Tuning an antibody interface against biofilm stress and motility protein A

The starting design is an antibody Fv, a pair of heavy-chain and light-chain variable domains, modelled across a helix and several loops of biofilm stress and motility protein A from Enterobacterales. All structures and binding effects here are predicted, and none is measured.

Target sequence: MCRLLTLLFILLTAGCSQLETRPEPPPPPTSRAQEVTRAQSQSLSQSRLGTVSVSEHGSPDDAERAIAAKANAAGAAYYYIQLVSETVMPGLWYSSAILYGPLTTASPQQ

Starting design: VH: EVQLVESGGGLVQPGRSLRLSCTASGFTFSDYWMDWVRQAPGKGLEWVAEIRIKLGGGHTEYAESVKGRFTISRDDSKSIVYLQMNSLRTEDTALYYCTRKTMREVGGDPYLYFDVWGKGTTVTVSS VL: DIQMTQSPSSVSASVGDRVTITCRASQSVLDFLNWYQQKPGKAPKLLIYKASTLESGVPSRFSGSGSGTDFTLTISSLQPEDFASYFCQQMLSTPLTFGGGTKVEME

Predicted starting complex, target first:
Amino acid sequence: MCRLLTLLFILLTAGCSQLETRPEPPPPPTSRAQEVTRAQSQSLSQSRLGTVSVSEHGSPDDAERAIAAKANAAGAAYYYIQLVSETVMPGLWYSSAILYGPLTTASPQQ
Amino acid sequence: EVQLVESGGGLVQPGRSLRLSCTASGFTFSDYWMDWVRQAPGKGLEWVAEIRIKLGGGHTEYAESVKGRFTISRDDSKSIVYLQMNSLRTEDTALYYCTRKTMREVGGDPYLYFDVWGKGTTVTVSS
Amino acid sequence: DIQMTQSPSSVSASVGDRVTITCRASQSVLDFLNWYQQKPGKAPKLLIYKASTLESGVPSRFSGSGSGTDFTLTISSLQPEDFASYFCQQMLSTPLTFGGGTKVEME
Repeated sequence: MCRLLTLLFILLTAGCSQLETRPEPPPPPTSRAQEVTRAQSQSLSQSRLGTVSVSEHGSPDDAERAIAAKANAAGAAYYYIQLVSETVMPGLWYSSAILYGPLTTASPQQ
Repeated sequence: EVQLVESGGGLVQPGRSLRLSCTASGFTFSDYWMDWVRQAPGKGLEWVAEIRIKLGGGHTEYAESVKGRFTISRDDSKSIVYLQMNSLRTEDTALYYCTRKTMREVGGDPYLYFDVWGKGTTVTVSS
Repeated sequence: DIQMTQSPSSVSASVGDRVTITCRASQSVLDFLNWYQQKPGKAPKLLIYKASTLESGVPSRFSGSGSGTDFTLTISSLQPEDFASYFCQQMLSTPLTFGGGTKVEME
């Protein structure tokens, strides 16, 4: 009984470790925010600036362009697009992204 | 007290050079992006240049009207941002402001704006 | 480049008047639009950022609205200290650009 449960636990943990993405280094920074992959975003977790979202009429590309514009305007070095999805309103596209950077224009103050 | 103080303006002939300085105090200068914005007499505001923090690569951007002639730089040890202005033209005549770019979160979104301005230094380019 | 067109170029108004200033972008700037006040001989002062958010210490008679290409600054009841020039500015992309300004003058 215990040995069978141990084998099932090993199989479950092995399956979980196969699903884990491995961090990759991001590309060298530039003056513009750069889209990164999921693996690259995991190497950037300590530089997370926050999230941005858009809702744009047109195409999923229009939503992605608006995300890139927001990321760049926020001074992010990198962004990872989490989602691009059409809303219940036809032709209105939602997108969200996580922003990253070593860039800090100091601590936010209100 | 957060302050920006510009200096180095003056009267020069076309084709000559000037270097402007902006001395910052009262904040951790190396953590902030810095910009130059100019205002011609009786005219509106024109963004000139941006310099980012050294940690992120120290990237710069320029208005098309000054690209190739002007160079923005920073010395974090002295808390100074510079504007080297070469090949000056009469249309460069303006009051030059140094300004600090800061970040705020609005509804979870990071947003940048110019929160601190110096009093400016006047550059007059006249033959 | 994103061009910012501001109107009117000047307004003559009296204390207590409602003043409305408009700003139009040549292409969408989303809500990345700031408003500045500039008094003669002084540096610009931020009033509103992200189209509608008041900067700390700015009186509630100032308000901003709009998104995309069309934006409005409203002073609900003009005060003597509000006679100044006002500028919109897009913060979406470099080159960063300002509107041409609106001078609010005493009638």

Residues are numbered sequentially along each chain. Heavy-chain D31, Y32, W33, I53 and L55 gather along the target loop from P102 to A106, while heavy-chain R52, H59 and E61 hydrogen bond to another loop at T30 and S31. Light-chain L30, F32 and L92 rest on the target helix around A69, K70 and A73, and heavy-chain D109 forms a salt bridge with that K70. This design begins as the current lead.

Round 1 combines heavy-chain R104Y and E105D, and is predicted to diminish binding. Originally the arginine brushes target S107 and P108, and the glutamate grazes target L49. The variant cannot be placed reliably, so the effects of removing a positive charge and shortening an acidic side chain remain tangled.

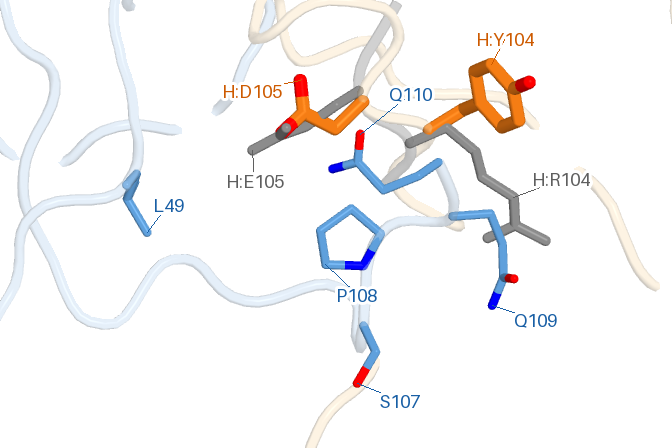
Heavy-chain R104Y and E105D near target L49, S107 and P108, with old side chains gray, new ones orange and target residues blue. Here and below, any dashes link polar atoms that lie close in one sampled model; a bond that most other predictions lack is treated as absent in the text.

In round 2, heavy-chain R52K is computed to be unfavorable. The arginine lies against target S31 and hydrogen bonds to its backbone, whereas lysine yields no dependable pose. Both are positive, which suggests that the reach and shape of arginine's flat guanidinium group matter.

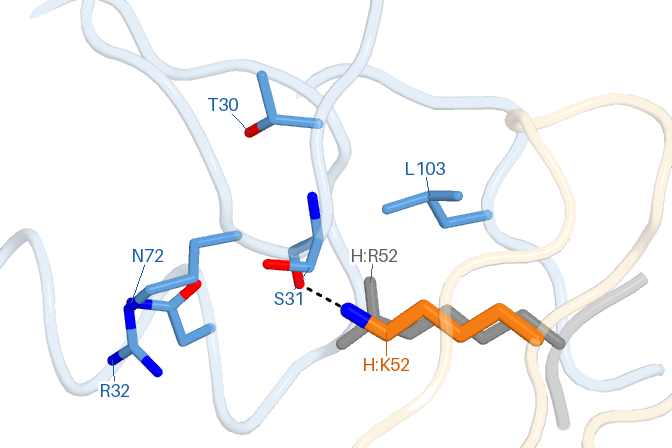
Heavy-chain R52K beside target T30, S31 and R32.

Round 3 tries light-chain L30F, which is predicted to boost binding. Leucine leans on target K70, and phenylalanine keeps that contact while reaching A66, a helical turn away. The broad ring plausibly covers more of the nonpolar surface formed by alanine and the lysine's hydrocarbon stem. This variant becomes the current lead.

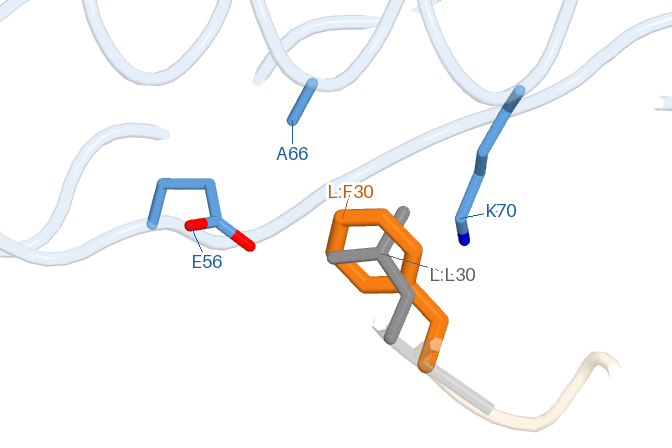
Light-chain L30F with target E56, A66 and K70.

Heavy-chain W33S and D115W, paired in round 4, are computed to be strongly unfavorable. In the current lead, W33 covers target G75 and D115 has no consistent partner. The variant's placement is uncertain. Losing a ring that can lie close to glycine may be costly, but so may the added bulk at 115.

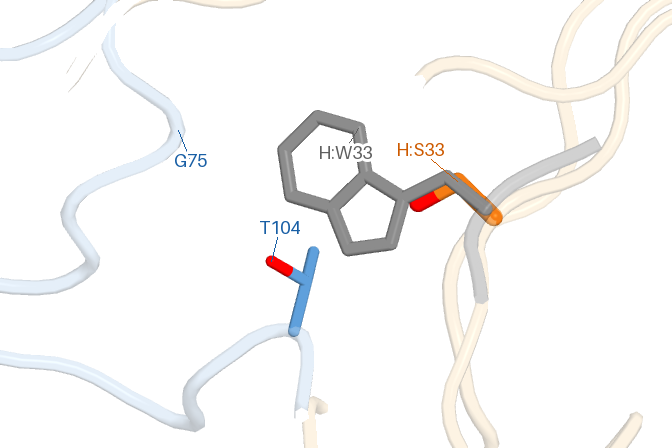
Heavy-chain W33S overlaid on the earlier pose, near target G75 and T104.

Round 5 makes light-chain F30R and F32Y, and is predicted to diminish binding sharply. The phenylalanines cover target A66, K70 and A73, and no convincing arrangement emerges without them. Arginine may be repelled by K70, or tyrosine's hydroxyl may fit poorly, but neither mutation is isolated.

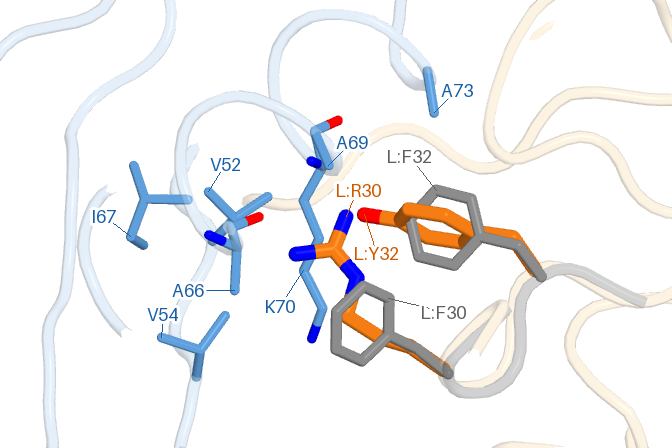
Light-chain F30R and F32Y overlaid on the earlier pose, with target A66, K70 and A73.

Round 6 joins heavy-chain T102A to light-chain F32N, a pairing computed to be highly unfavorable. Heavy-chain 102 trades a glancing contact with target A106 for packing against P108, and heavy-chain D31 and W33 gain hydrogen bonds to the same loop. The asparagine, however, only skims target K70, where phenylalanine covers both K70 and A73. That loss may outweigh the gains, though the alanine could share responsibility.

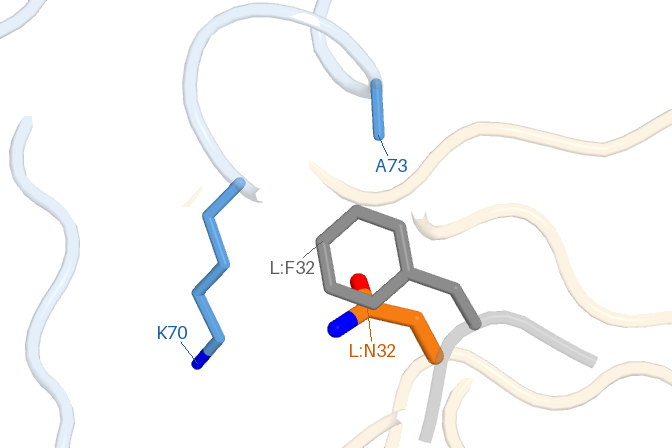
Light-chain F32N beside target K70 and A73.

In round 7, heavy-chain R52S is predicted to diminish binding greatly. There is no trustworthy pose to inspect, but serine is probably too short to reproduce arginine's hydrogen bond to the target S31 backbone.

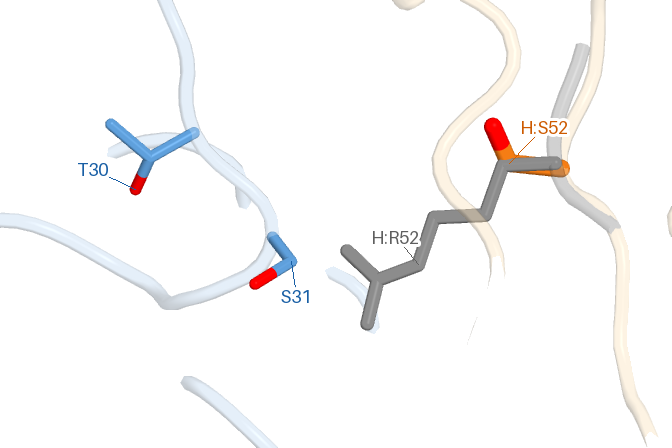
Heavy-chain R52S overlaid on the earlier pose, beside target T30 and S31.

Heavy-chain R104S, in round 8, is computed to be very unfavorable. In the current lead the arginine rests against target P108, while the serine variant has no settled position. A long side chain may be needed to meet the proline ring, although charge could also contribute.

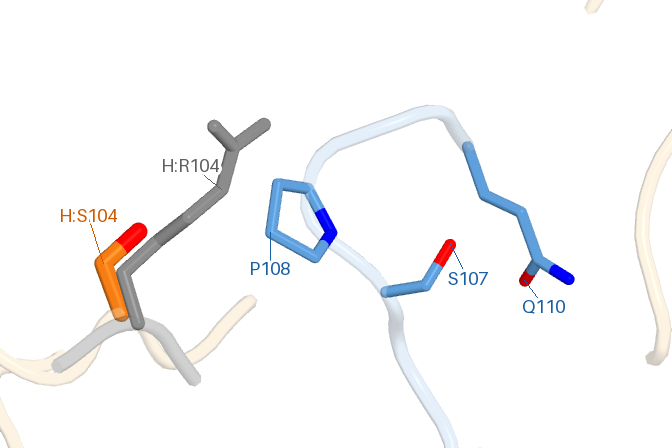
Heavy-chain R104S overlaid on the earlier pose, near target S107, P108 and Q110.

Round 9 tests heavy-chain R52V, which is predicted to diminish binding substantially. The resulting pose is unreliable. Short, branched and nonpolar, valine has no side-chain donor to replace arginine's hydrogen bond to target S31, a likely reason for the drop.

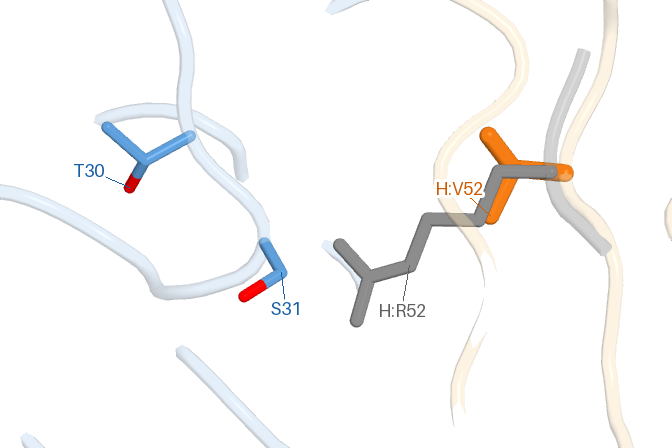
Heavy-chain R52V overlaid on the earlier pose, with target T30 and S31.

In round 10, light-chain F32A is computed to be strongly unfavorable. Trimming the side chain to a methyl removes the ring that lies over target K70 and A73, and leaves the binding geometry unclear. Because the mutation stands alone, it gives direct support for keeping F32.

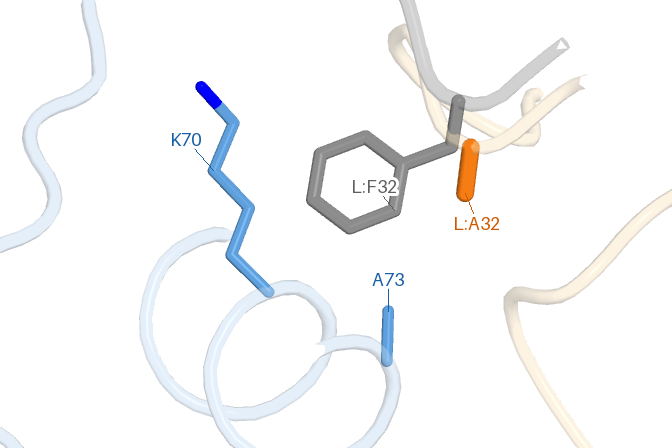
Light-chain F32A with target K70 and A73.

Round 11 brings light-chain F30I, predicted to diminish binding by a wide margin. Isoleucine still meets target A66 and K70. Elsewhere, heavy-chain D31 regains a backbone hydrogen bond to target A106 and heavy-chain D109 its salt bridge to K70, both absent from the current lead, while heavy-chain P110 loses target L99. These contacts do not explain so large a drop, though a flat ring may fit the helix better than a branched chain.

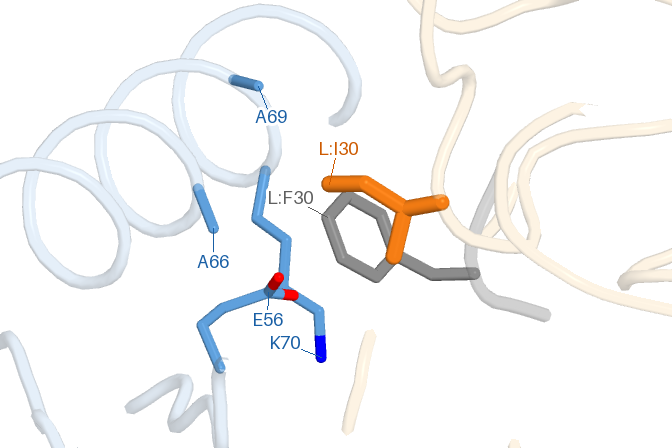
Light-chain F30I among target E56, A66, A69 and K70.

Heavy-chain R52T and light-chain F32T come together in round 12 and are computed to be highly unfavorable. Small threonines replace the arginine at target S31 and the ring at target K70 and A73, and the complex cannot be modelled with confidence. Both positions are sensitive on their own, so either mutation could account for this.

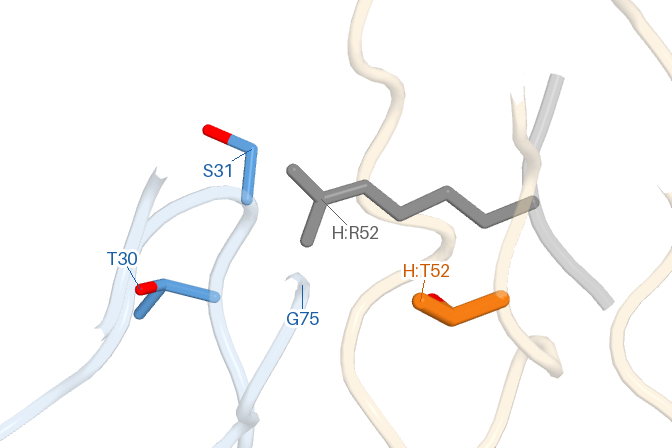
Heavy-chain R52T near target T30, S31 and G75.

In round 13, heavy-chain R104M is predicted to diminish binding steeply. Methionine gives up arginine's packing against target P108 and only grazes S107. Together with the serine result, this suggests that length alone is insufficient and that the charged tip matters, although no salt bridge is seen to explain why.

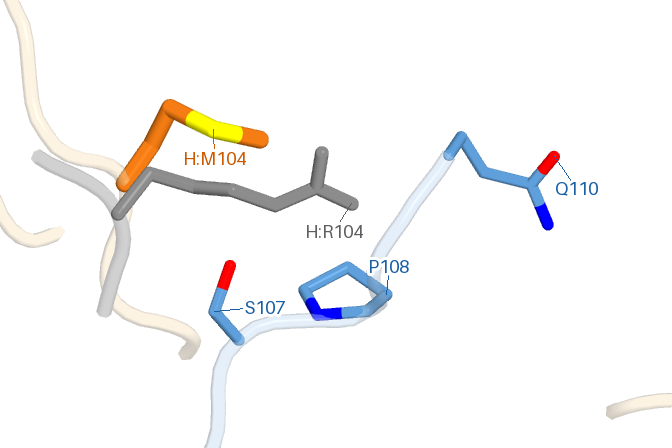
Heavy-chain R104M beside target S107, P108 and Q110.

Round 14 combines heavy-chain G56Y and D109S, and is computed to be favorable. Glycine makes only faint contact with target P29 and P102. Tyrosine nestles against target A77, P102 and L103 and hydrogen bonds to the backbones of G75 and L103, a setting suited to a nonpolar ring with a polar tip.

At heavy-chain 109, aspartate only brushes target T51 and V52 in the current lead. Serine adds light touches with L49 and L99, and neighboring heavy-chain G108 gains a backbone hydrogen bond to the target strand at T51. Either mutation or both could drive the gain, and both join light-chain F30 in the new current lead.

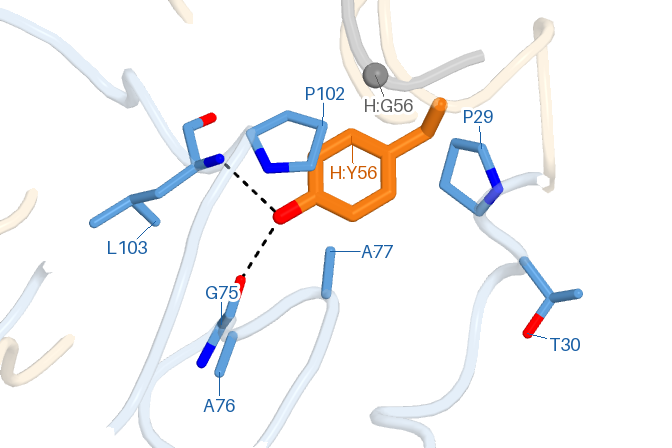
Heavy-chain G56Y among target G75, A77, P102 and L103.

Heavy-chain H59L, in round 15, is computed to be roughly neutral. Histidine hydrogen bonds to the target P29 backbone and lies against T30 and S31, while leucine keeps only the T30 contact. The hydrogen bond may therefore add little, or nonpolar packing may compensate. The current lead keeps H59.

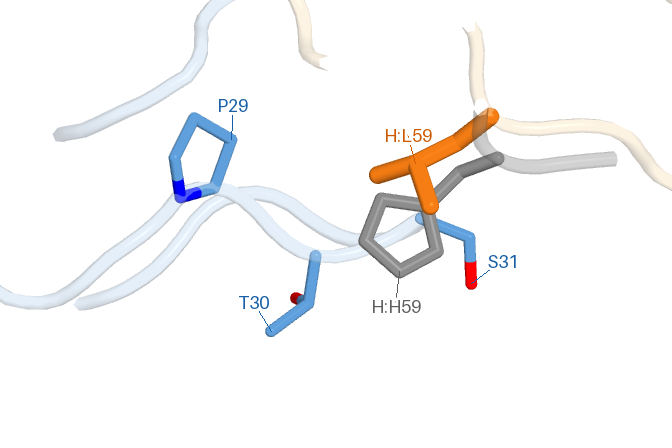
Heavy-chain H59L beside target P29, T30 and S31.

Round 16 restores the starting residue with light-chain F30L, and is predicted to diminish binding greatly. Phenylalanine now spans target E56, A66 and K70, whereas leucine reaches only K70. The ring's broader coverage appears to matter with the new heavy chain too.

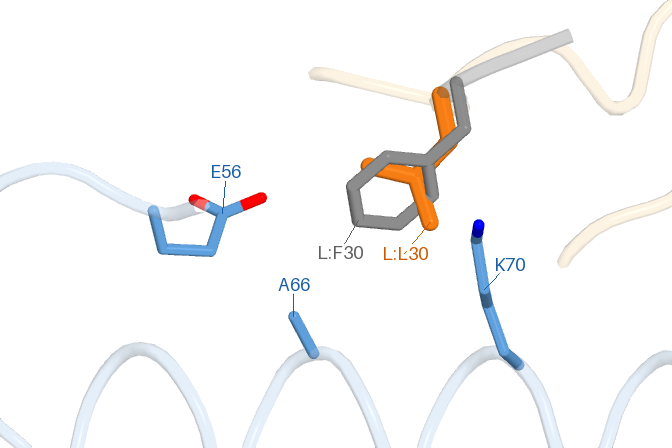
Light-chain F30L with target E56, A66 and K70.

The best design overall is the round 14 variant, carrying light-chain L30F and heavy-chain G56Y and D109S. It is predicted to bind far better than the start, and its interface is modelled with confidence.

Final design: VH: EVQLVESGGGLVQPGRSLRLSCTASGFTFSDYWMDWVRQAPGKGLEWVAEIRIKLYGGHTEYAESVKGRFTISRDDSKSIVYLQMNSLRTEDTALYYCTRKTMREVGGSPYLYFDVWGKGTTVTVSS VL: DIQMTQSPSSVSASVGDRVTITCRASQSVFDFLNWYQQKPGKAPKLLIYKASTLESGVPSRFSGSGSGTDFTLTISSLQPEDFASYFCQQMLSTPLTFGGGTKVEME

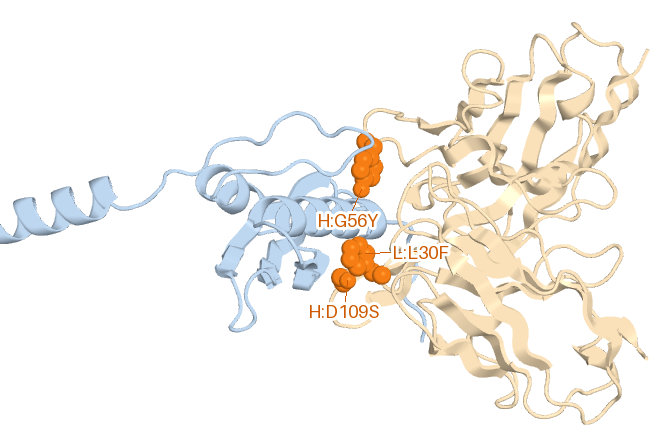
The final complex, with the target pale blue, the binder pale orange and side chains that differ from the start as orange spheres.

Against this target, the predictions favor phenylalanines at light-chain 30 and 32, covering the helix around A66, K70 and A73. They favor arginine at heavy-chain 52 for the target S31 backbone, and at heavy-chain 104 for less clear reasons. Along the target loop from P102 to A106, the preferred design has aromatic heavy-chain Y32, W33 and Y56, plus backbone hydrogen bonds from heavy-chain D31 and M103. Y56 is supported only in combination with heavy-chain S109, while heavy-chain 59 tolerates leucine.

The predictions argue against aliphatic replacements at light-chain 30, small residues at light-chain 32, and swapping either arginine on the strength of similar charge or length. An extra hydrogen bond or salt bridge does not by itself improve predicted binding, so the rings over the target helix are worth preserving first.